Biochemist: The target is a bacterial PqqD family protein: MTESQEKTNLLELTPTRNVQWEFDENQLVVLLIPKFKNRFTVKYFEPLLAKKHFRLKLDTFGSFVWNQADGNATVMAIGDKMKTHFGDSVEPVYERVGKFIHMLQREKFITLNHPK

The starting design is a 67-residue minibinder: MKVIITDEDGRTTVAVRDPETGALKLSDINEDGTKLDPNSPEGRALRRLLRRRAIRLARRMAAYLAQ

Co-folded model of the target and the binder:
Amino acid sequence: MTESQEKTNLLELTPTRNVQWEFDENQLVVLLIPKFKNRFTVKYFEPLLAKKHFRLKLDTFGSFVWNQADGNATVMAIGDKMKTHFGDSVEPVYERVGKFIHMLQREKFITLNHPK
Amino acid sequence: MKVIITDEDGRTTVAVRDPETGALKLSDINEDGTKLDPNSPEGRALRRLLRRRAIRLARRMAAYLAQ
């Protein structure tokens, strides 16, 4: 027996944070992104740095999404919470959350897993 | 979609805003200096490289948001 195609609906996946991060003084998320990742650039440039990370501050939307990305909530559930919290200003919420999650996954800031 | 670059107190801050529904701001890429003299040619070159890499990161994020 063969399934002709497997399709994954992004809304059914559970994002989990995959990079270092911290809160700023206003409780917004700051991602800690390595300035150099390539073997040569790390070898030759990283020793010249005072700090090896860019600090990438998320706004209230991004911080709210990031705070939910603990591996226990689906993208859909995160969108539901966004709609409740932000109201109409966040519409179209599922599209926006999905695009943001896709960006985070492509940059490897999160992983996406099937719910257990 | 906008990429807005600000520099204050030796920091390079990059913001991406969604013009339709409000801001999603990926901002405050903090500059933290290098071990090189900032007034030397080498120090200035490294800082320009770091700023360029920060801008490229922000532009990738902006492109994702524009899709």
């Amino acid at each position: 027996m063969t399934e002709s195609q497997e399709k994954t609906n992004l809304l059914e996946l559970t994002p989990t944070r995959n990079v270092q991060w911290e809160f700023d003084e206003n409780q917004l998320v700051v991602l800690l992104i390595p300035k150099f990742k390539n073997r040569f650039t790390v070898k030759y440039f990283e020793p010249l740095l005072a700090k090896k990370h860019f600090r990438l501050k998320l706004d209230t939307f991004g911080s709210f999404v990031w705070n939910q990305a603990d591996g226990n909530a689906t993208v859909m559930a995160i969108g539901d919470k966004m709609k409740t919290h932000f109201g109409d200003s966040v519409e179209p919420v599922y599209e926006r959350v999905g695009k943001f999650i896709h960006m985070l996954q492509r940059e490897k800031f999160i992983t996406l897993n099937h719910p257990k | 979609m906008k990429v807005i670059i600000t520099d204050e107190d030796g920091r390079t801050t990059v913001a991406v805003r969604d013009p339709e529904t409000g801001a999603l701001k990926l901002s405050d890429i903090n500059e933290d200096g290098t071990k090189l003299d900032p007034n030397s040619p080498e120090g200035r070159a490294l800082r320009r490289l770091l700023r360029r890499r920060a801008i490229r990161l922000a532009r990738r994020m902006a492109a994702y948001l524009a899709q």

How does it sit?

Structural biologist: Every structure and outcome here is computed, so however plausible, none is a measurement. The binder's helix runs from the target's Leu48 and Phe36, past Phe54, to Met103 and Glu107. A binder loop also lies against the target's Leu48 and Leu49.

Biochemist: What does glutamate in place of Thr34 do in that loop?

Structural biologist: The variant is expected to be a weaker binder. Threonine only grazes the target's Leu48, Leu49 and Ala50, and glutamate yields no reliable pose. A charge may be unwelcome beside these nonpolar residues.

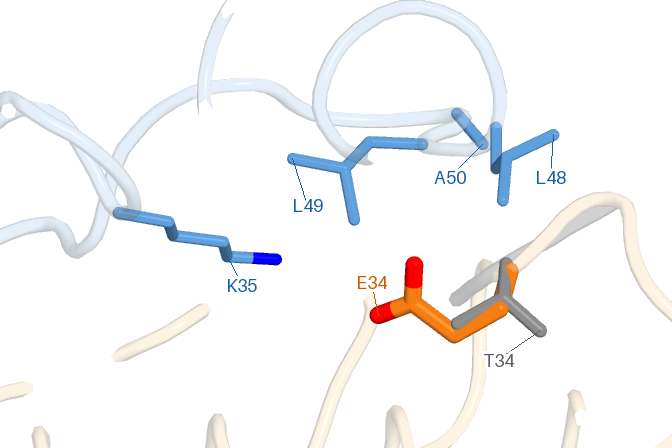
Glutamate in place of Thr34 near target Lys35, Leu48, Leu49 and Ala50, with the old side chain gray, the new one orange and target residues blue. Dashes in these pictures mark polar contacts in a single prediction; only those that persist from model to model count as bonds in the text.

Biochemist: And histidine in place of Leu57, in the binder's helix?

Structural biologist: It comes out behind in the prediction. Leucine lightly touches the target's Ile33 and Glu107, while the histidine variant cannot be placed with confidence. Perhaps a polar ring suits this spot poorly.

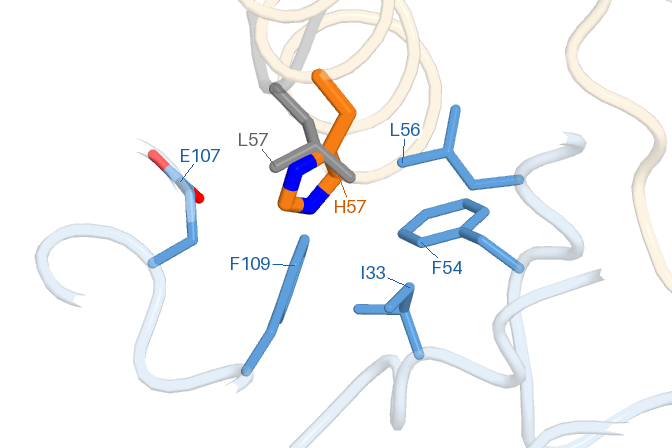
Histidine in place of Leu57, with target Ile33, Phe54, Leu56, Glu107 and Phe109.

Biochemist: What about glutamine in place of Asp32, in the binder's loop?

Structural biologist: The prediction is essentially unchanged. A salt bridge to the target's Lys35 gives way to packing against its Phe54, which the binder's Ile5 now meets too. These changes may offset each other.

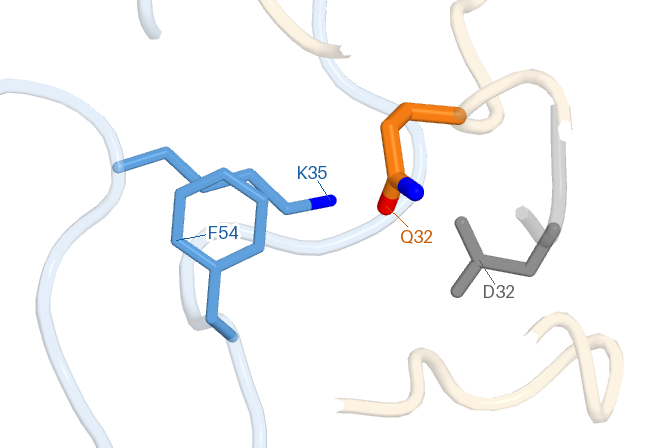
Glutamine in place of Asp32 near target Lys35 and Phe54, with the old binder laid onto the new pose.

Biochemist: And reversing the charge, with arginine in place of Asp32?

Structural biologist: That is a predicted tie as well. Arginine finds no lasting partner and the pose shifts, with binder Ile5 reaching target Phe54 and binder Met61 leaving target Phe109. The salt bridge appears dispensable.

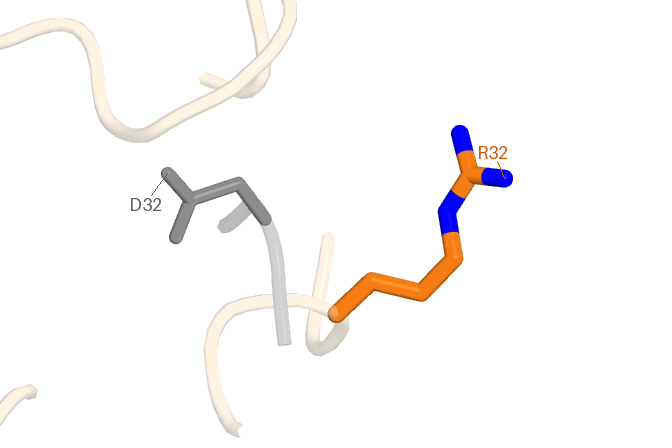
Arginine in place of Asp32, with the old binder laid onto the new pose.

Biochemist: How does phenylalanine in place of Lys25 fare, on the binder's third strand?

Structural biologist: It brings a large predicted gain, and this variant becomes the parent sequence. Lysine has no stable target contact, whereas the ring rests against the target's Phe100. Burying these nonpolar surfaces probably explains the gain, even though binder Met61 loses touch with target Phe109.

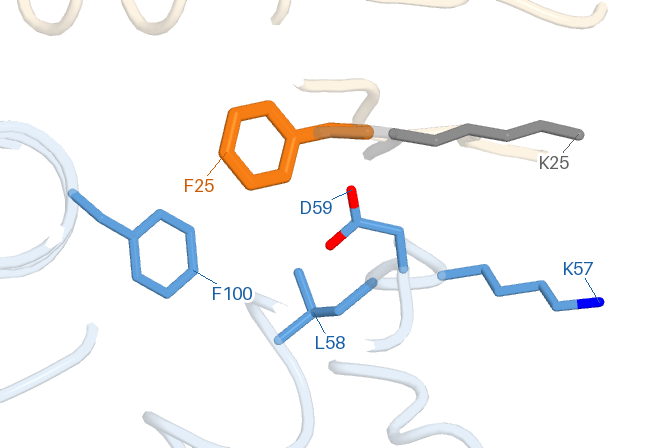
Phenylalanine in place of Lys25, with target Lys57, Leu58, Asp59 and Phe100.

Biochemist: What happens with glutamate in place of Arg53, in the helix?

Structural biologist: It comes out level with the parent sequence in the prediction. Arginine hydrogen-bonds to the backbone of target Lys35 and lies against Phe36 and Phe54. Glutamate keeps only the Phe54 contact, and binder Leu49 leaves target Phe45, so the lost interactions seem to matter little.

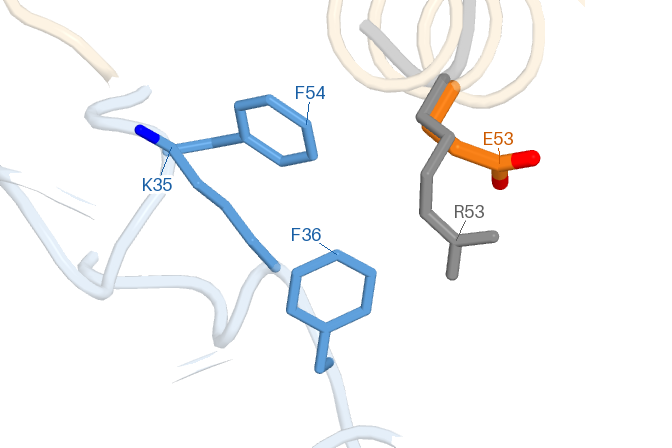
Glutamate in place of Arg53, with target Lys35, Phe36 and Phe54.

Biochemist: And valine in place of Ile29, on the third strand?

Structural biologist: Expected binding is about the same. The shorter side chain keeps the target's Phe54 but no longer reaches its Leu56, while binder Thr21 picks up target Arg96. Isoleucine stays.

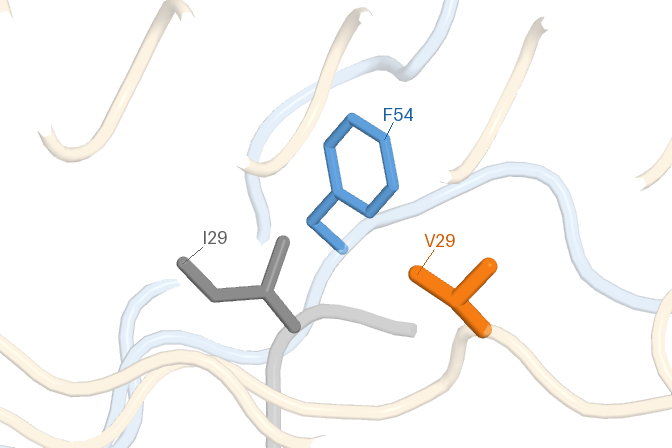
Valine in place of Ile29 near target Phe54, with the old binder laid onto the new pose.

Biochemist: What about phenylalanine in place of Leu26, on the same strand?

Structural biologist: The prediction hardly moves. Leucine brushes the target's Lys57 and Leu58, and the ring merely brushes those and Leu56, apparently burying little more. Binder Thr21 again meets target Arg96.

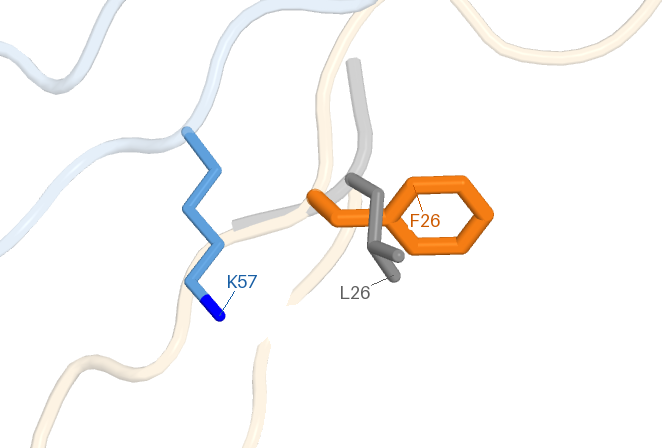
Phenylalanine in place of Leu26, with target Lys57.

Biochemist: What does proline in place of Met61 do in the helix?

Structural biologist: This variant is expected to be a far weaker binder. Methionine nestles against the target's Leu56, Met103 and Glu107; with proline, no dependable pose emerges. Proline lacks both methionine's reach and a backbone amide hydrogen, so it may remove packing and distort the helix at once.

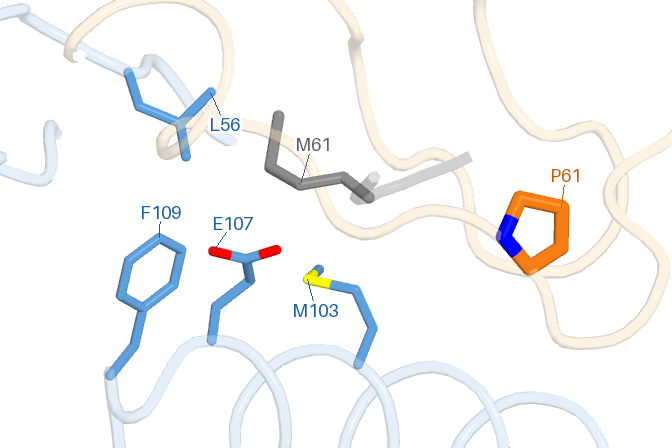
Proline in place of Met61, laid onto the earlier design's pose, with target Leu56, Met103, Glu107 and Phe109.

Biochemist: And leucine in place of Asp28, on the third strand?

Structural biologist: It comes out far ahead in the prediction and joins Phe25 in the parent sequence. Aspartate only skims the target's Arg55, but leucine sits against its Phe54 and Leu56, a greasy patch that likely prefers a hydrocarbon to a charge. The neighbors adjust: binder Ile29 moves from that patch to target Lys57, and binder Asn30 hydrogen-bonds to target Lys35 and touches Phe54. Binder Leu49 loses target Phe45.

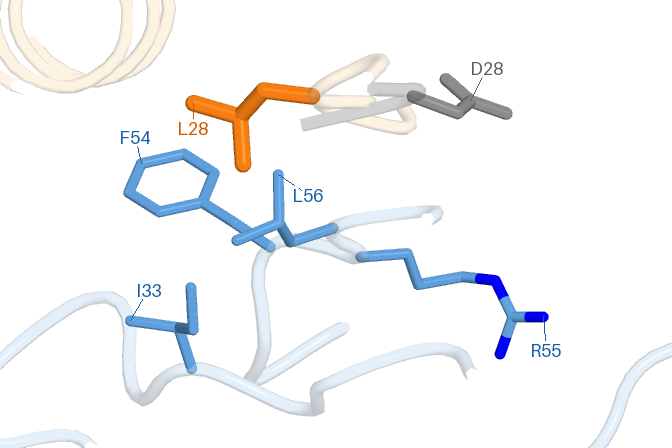
Leucine in place of Asp28, with target Ile33, Phe54, Arg55 and Leu56.

Biochemist: What about tryptophan in place of that Leu28?

Structural biologist: That is a predicted loss, so leucine stays. Tryptophan gives up the target's Phe54 and Leu56 and just grazes Arg55. Binder Ser27, Ile29 and Asp32 gain packing, but Leu26 leaves target Leu56, and backbone hydrogen bonds from binder Phe25 and Ser27 to target Asp59 and Lys57 disappear. The bulky ring may pry the paired strands apart.

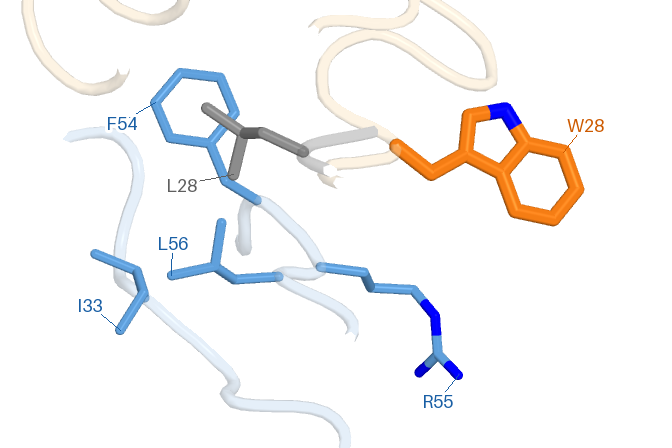
Tryptophan in place of Leu28, with target Ile33, Phe54, Arg55 and Leu56.

Biochemist: And glutamate in place of Gln67, at the binder's C-terminus?

Structural biologist: No real change is predicted. Faint contact with the target's Lys99 and His102 becomes a hydrogen bond to His102, while binder Leu57 loses target Glu107. A bond at a presumably mobile chain end may be worth little.

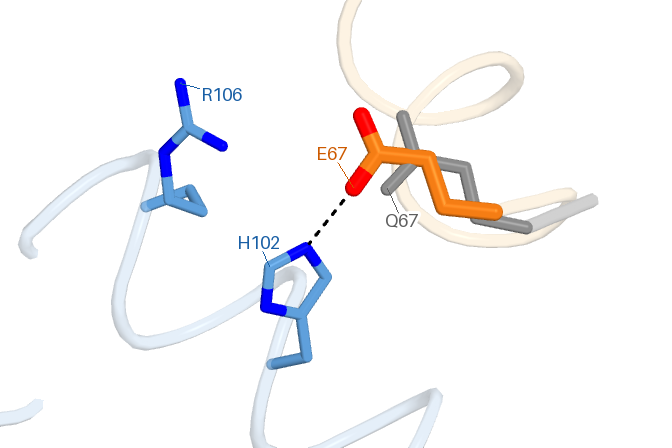
Glutamate in place of Gln67, with target His102 and Arg106.

Biochemist: How does phenylalanine in place of Arg60 fare, in the helix?

Structural biologist: It falls far behind in the prediction. Arginine lies along the target's Glu107 and forms a salt bridge with it, whereas the ring scarcely reaches it. Binder Met61 also loses target Glu107 and Phe109, though binder Lys35 and Gln67 gain hydrogen bonds. Losing the charge pair and the adjacent packing is the likely cause.

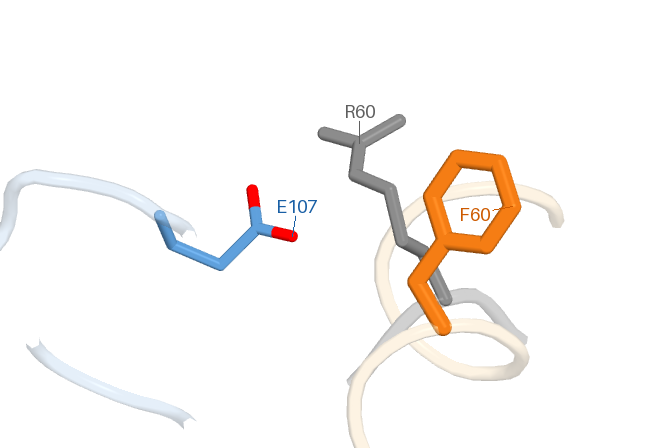
Phenylalanine in place of Arg60, with target Glu107.

Biochemist: What about serine in place of Thr34, in the loop?

Structural biologist: The modelled binding is much the same. Of threonine's light contacts, serine keeps only target Leu48, and binder Lys35 gains a hydrogen bond to the backbone of target Pro47. Small neutral residues seem to fit here, where glutamate was a predicted loss.

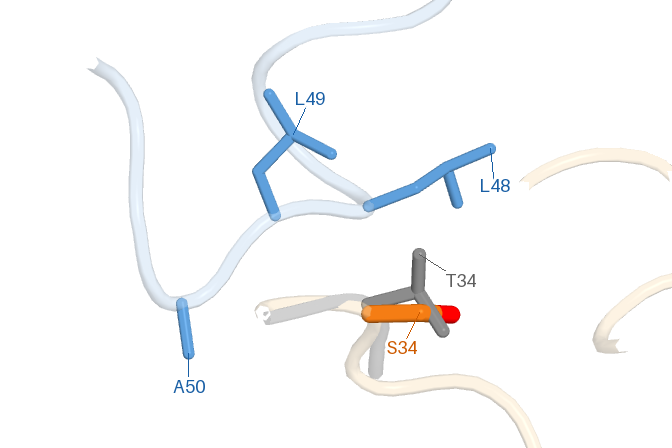
Serine in place of Thr34, with target Leu48, Leu49 and Ala50.

Biochemist: And phenylalanine in place of Leu26, now with Leu28 present?

Structural biologist: Once more it ties in the prediction. Leucine now rests on the target's Leu56, and phenylalanine adds Leu58. However, binder Leu57 and Arg60 lose their packing against target Glu107, which may cancel any benefit.

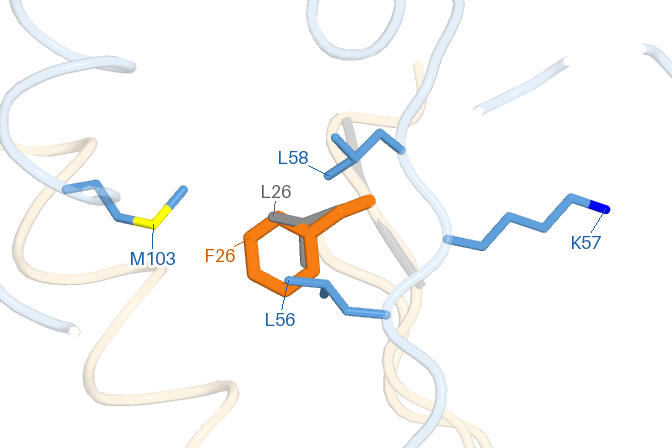
Phenylalanine in place of Leu26, with target Leu56, Lys57, Leu58 and Met103.

Biochemist: What does phenylalanine in place of Tyr64 do, in the helix?

Structural biologist: It brings neither a predicted gain nor a loss. Both rings lie against the target's Met103 and Arg106, with phenylalanine trading Glu107 for His102. Binder Gln67 gains a hydrogen bond to target Lys99, and binder Lys35 leaves target Ala50. The hydroxyl appears unnecessary.

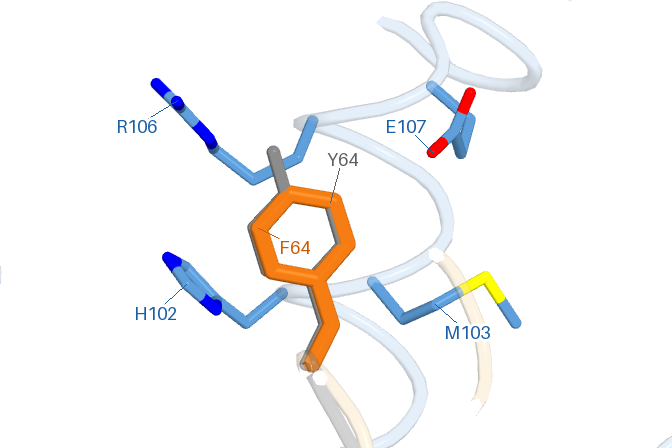
Phenylalanine in place of Tyr64, with target His102, Met103, Arg106 and Glu107.

Biochemist: Which design is best overall?

Structural biologist: The one with phenylalanine in place of Lys25 and leucine in place of Asp28: MKVIITDEDGRTTVAVRDPETGALFLSLINEDGTKLDPNSPEGRALRRLLRRRAIRLARRMAAYLAQ

It is expected to be a far stronger binder than the starting design, and its interface is modelled with confidence.

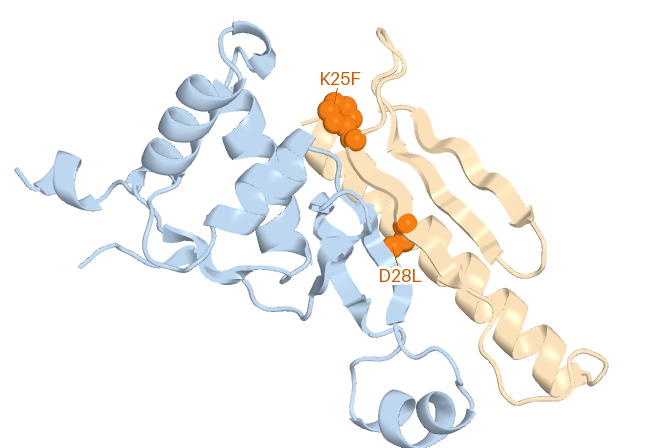
The final complex, with the target pale blue, the binder pale orange and the substituted side chains, Phe25 and Leu28, as orange spheres.

Biochemist: So what does this target want from a binder?

Structural biologist: The predictions favor a strand that pairs its backbone with the target's, through binder positions 25, 27 and 29 to target Asp59, Lys57 and Arg55. On that strand they favor a medium-sized hydrophobic residue at 28, against target Phe54 and Leu56, and phenylalanine over lysine at 25. That ring meets target Phe100 when introduced, though binder Leu65 makes that contact in the final model, so its role is less certain.

Along the helix, they favor arginine at 60 opposite target Glu107, methionine at 61 among target Leu56, Met103 and Phe109, and leucine at 57, with either aromatic ring tried serving at 64. The substitutions at binder positions 26, 29, 32, 53 and 67 make little predicted difference. Those to avoid, by the predictions, are glutamate at 34, histidine at 57, tryptophan's bulk at 28 and, above all, phenylalanine at 60 or proline at 61.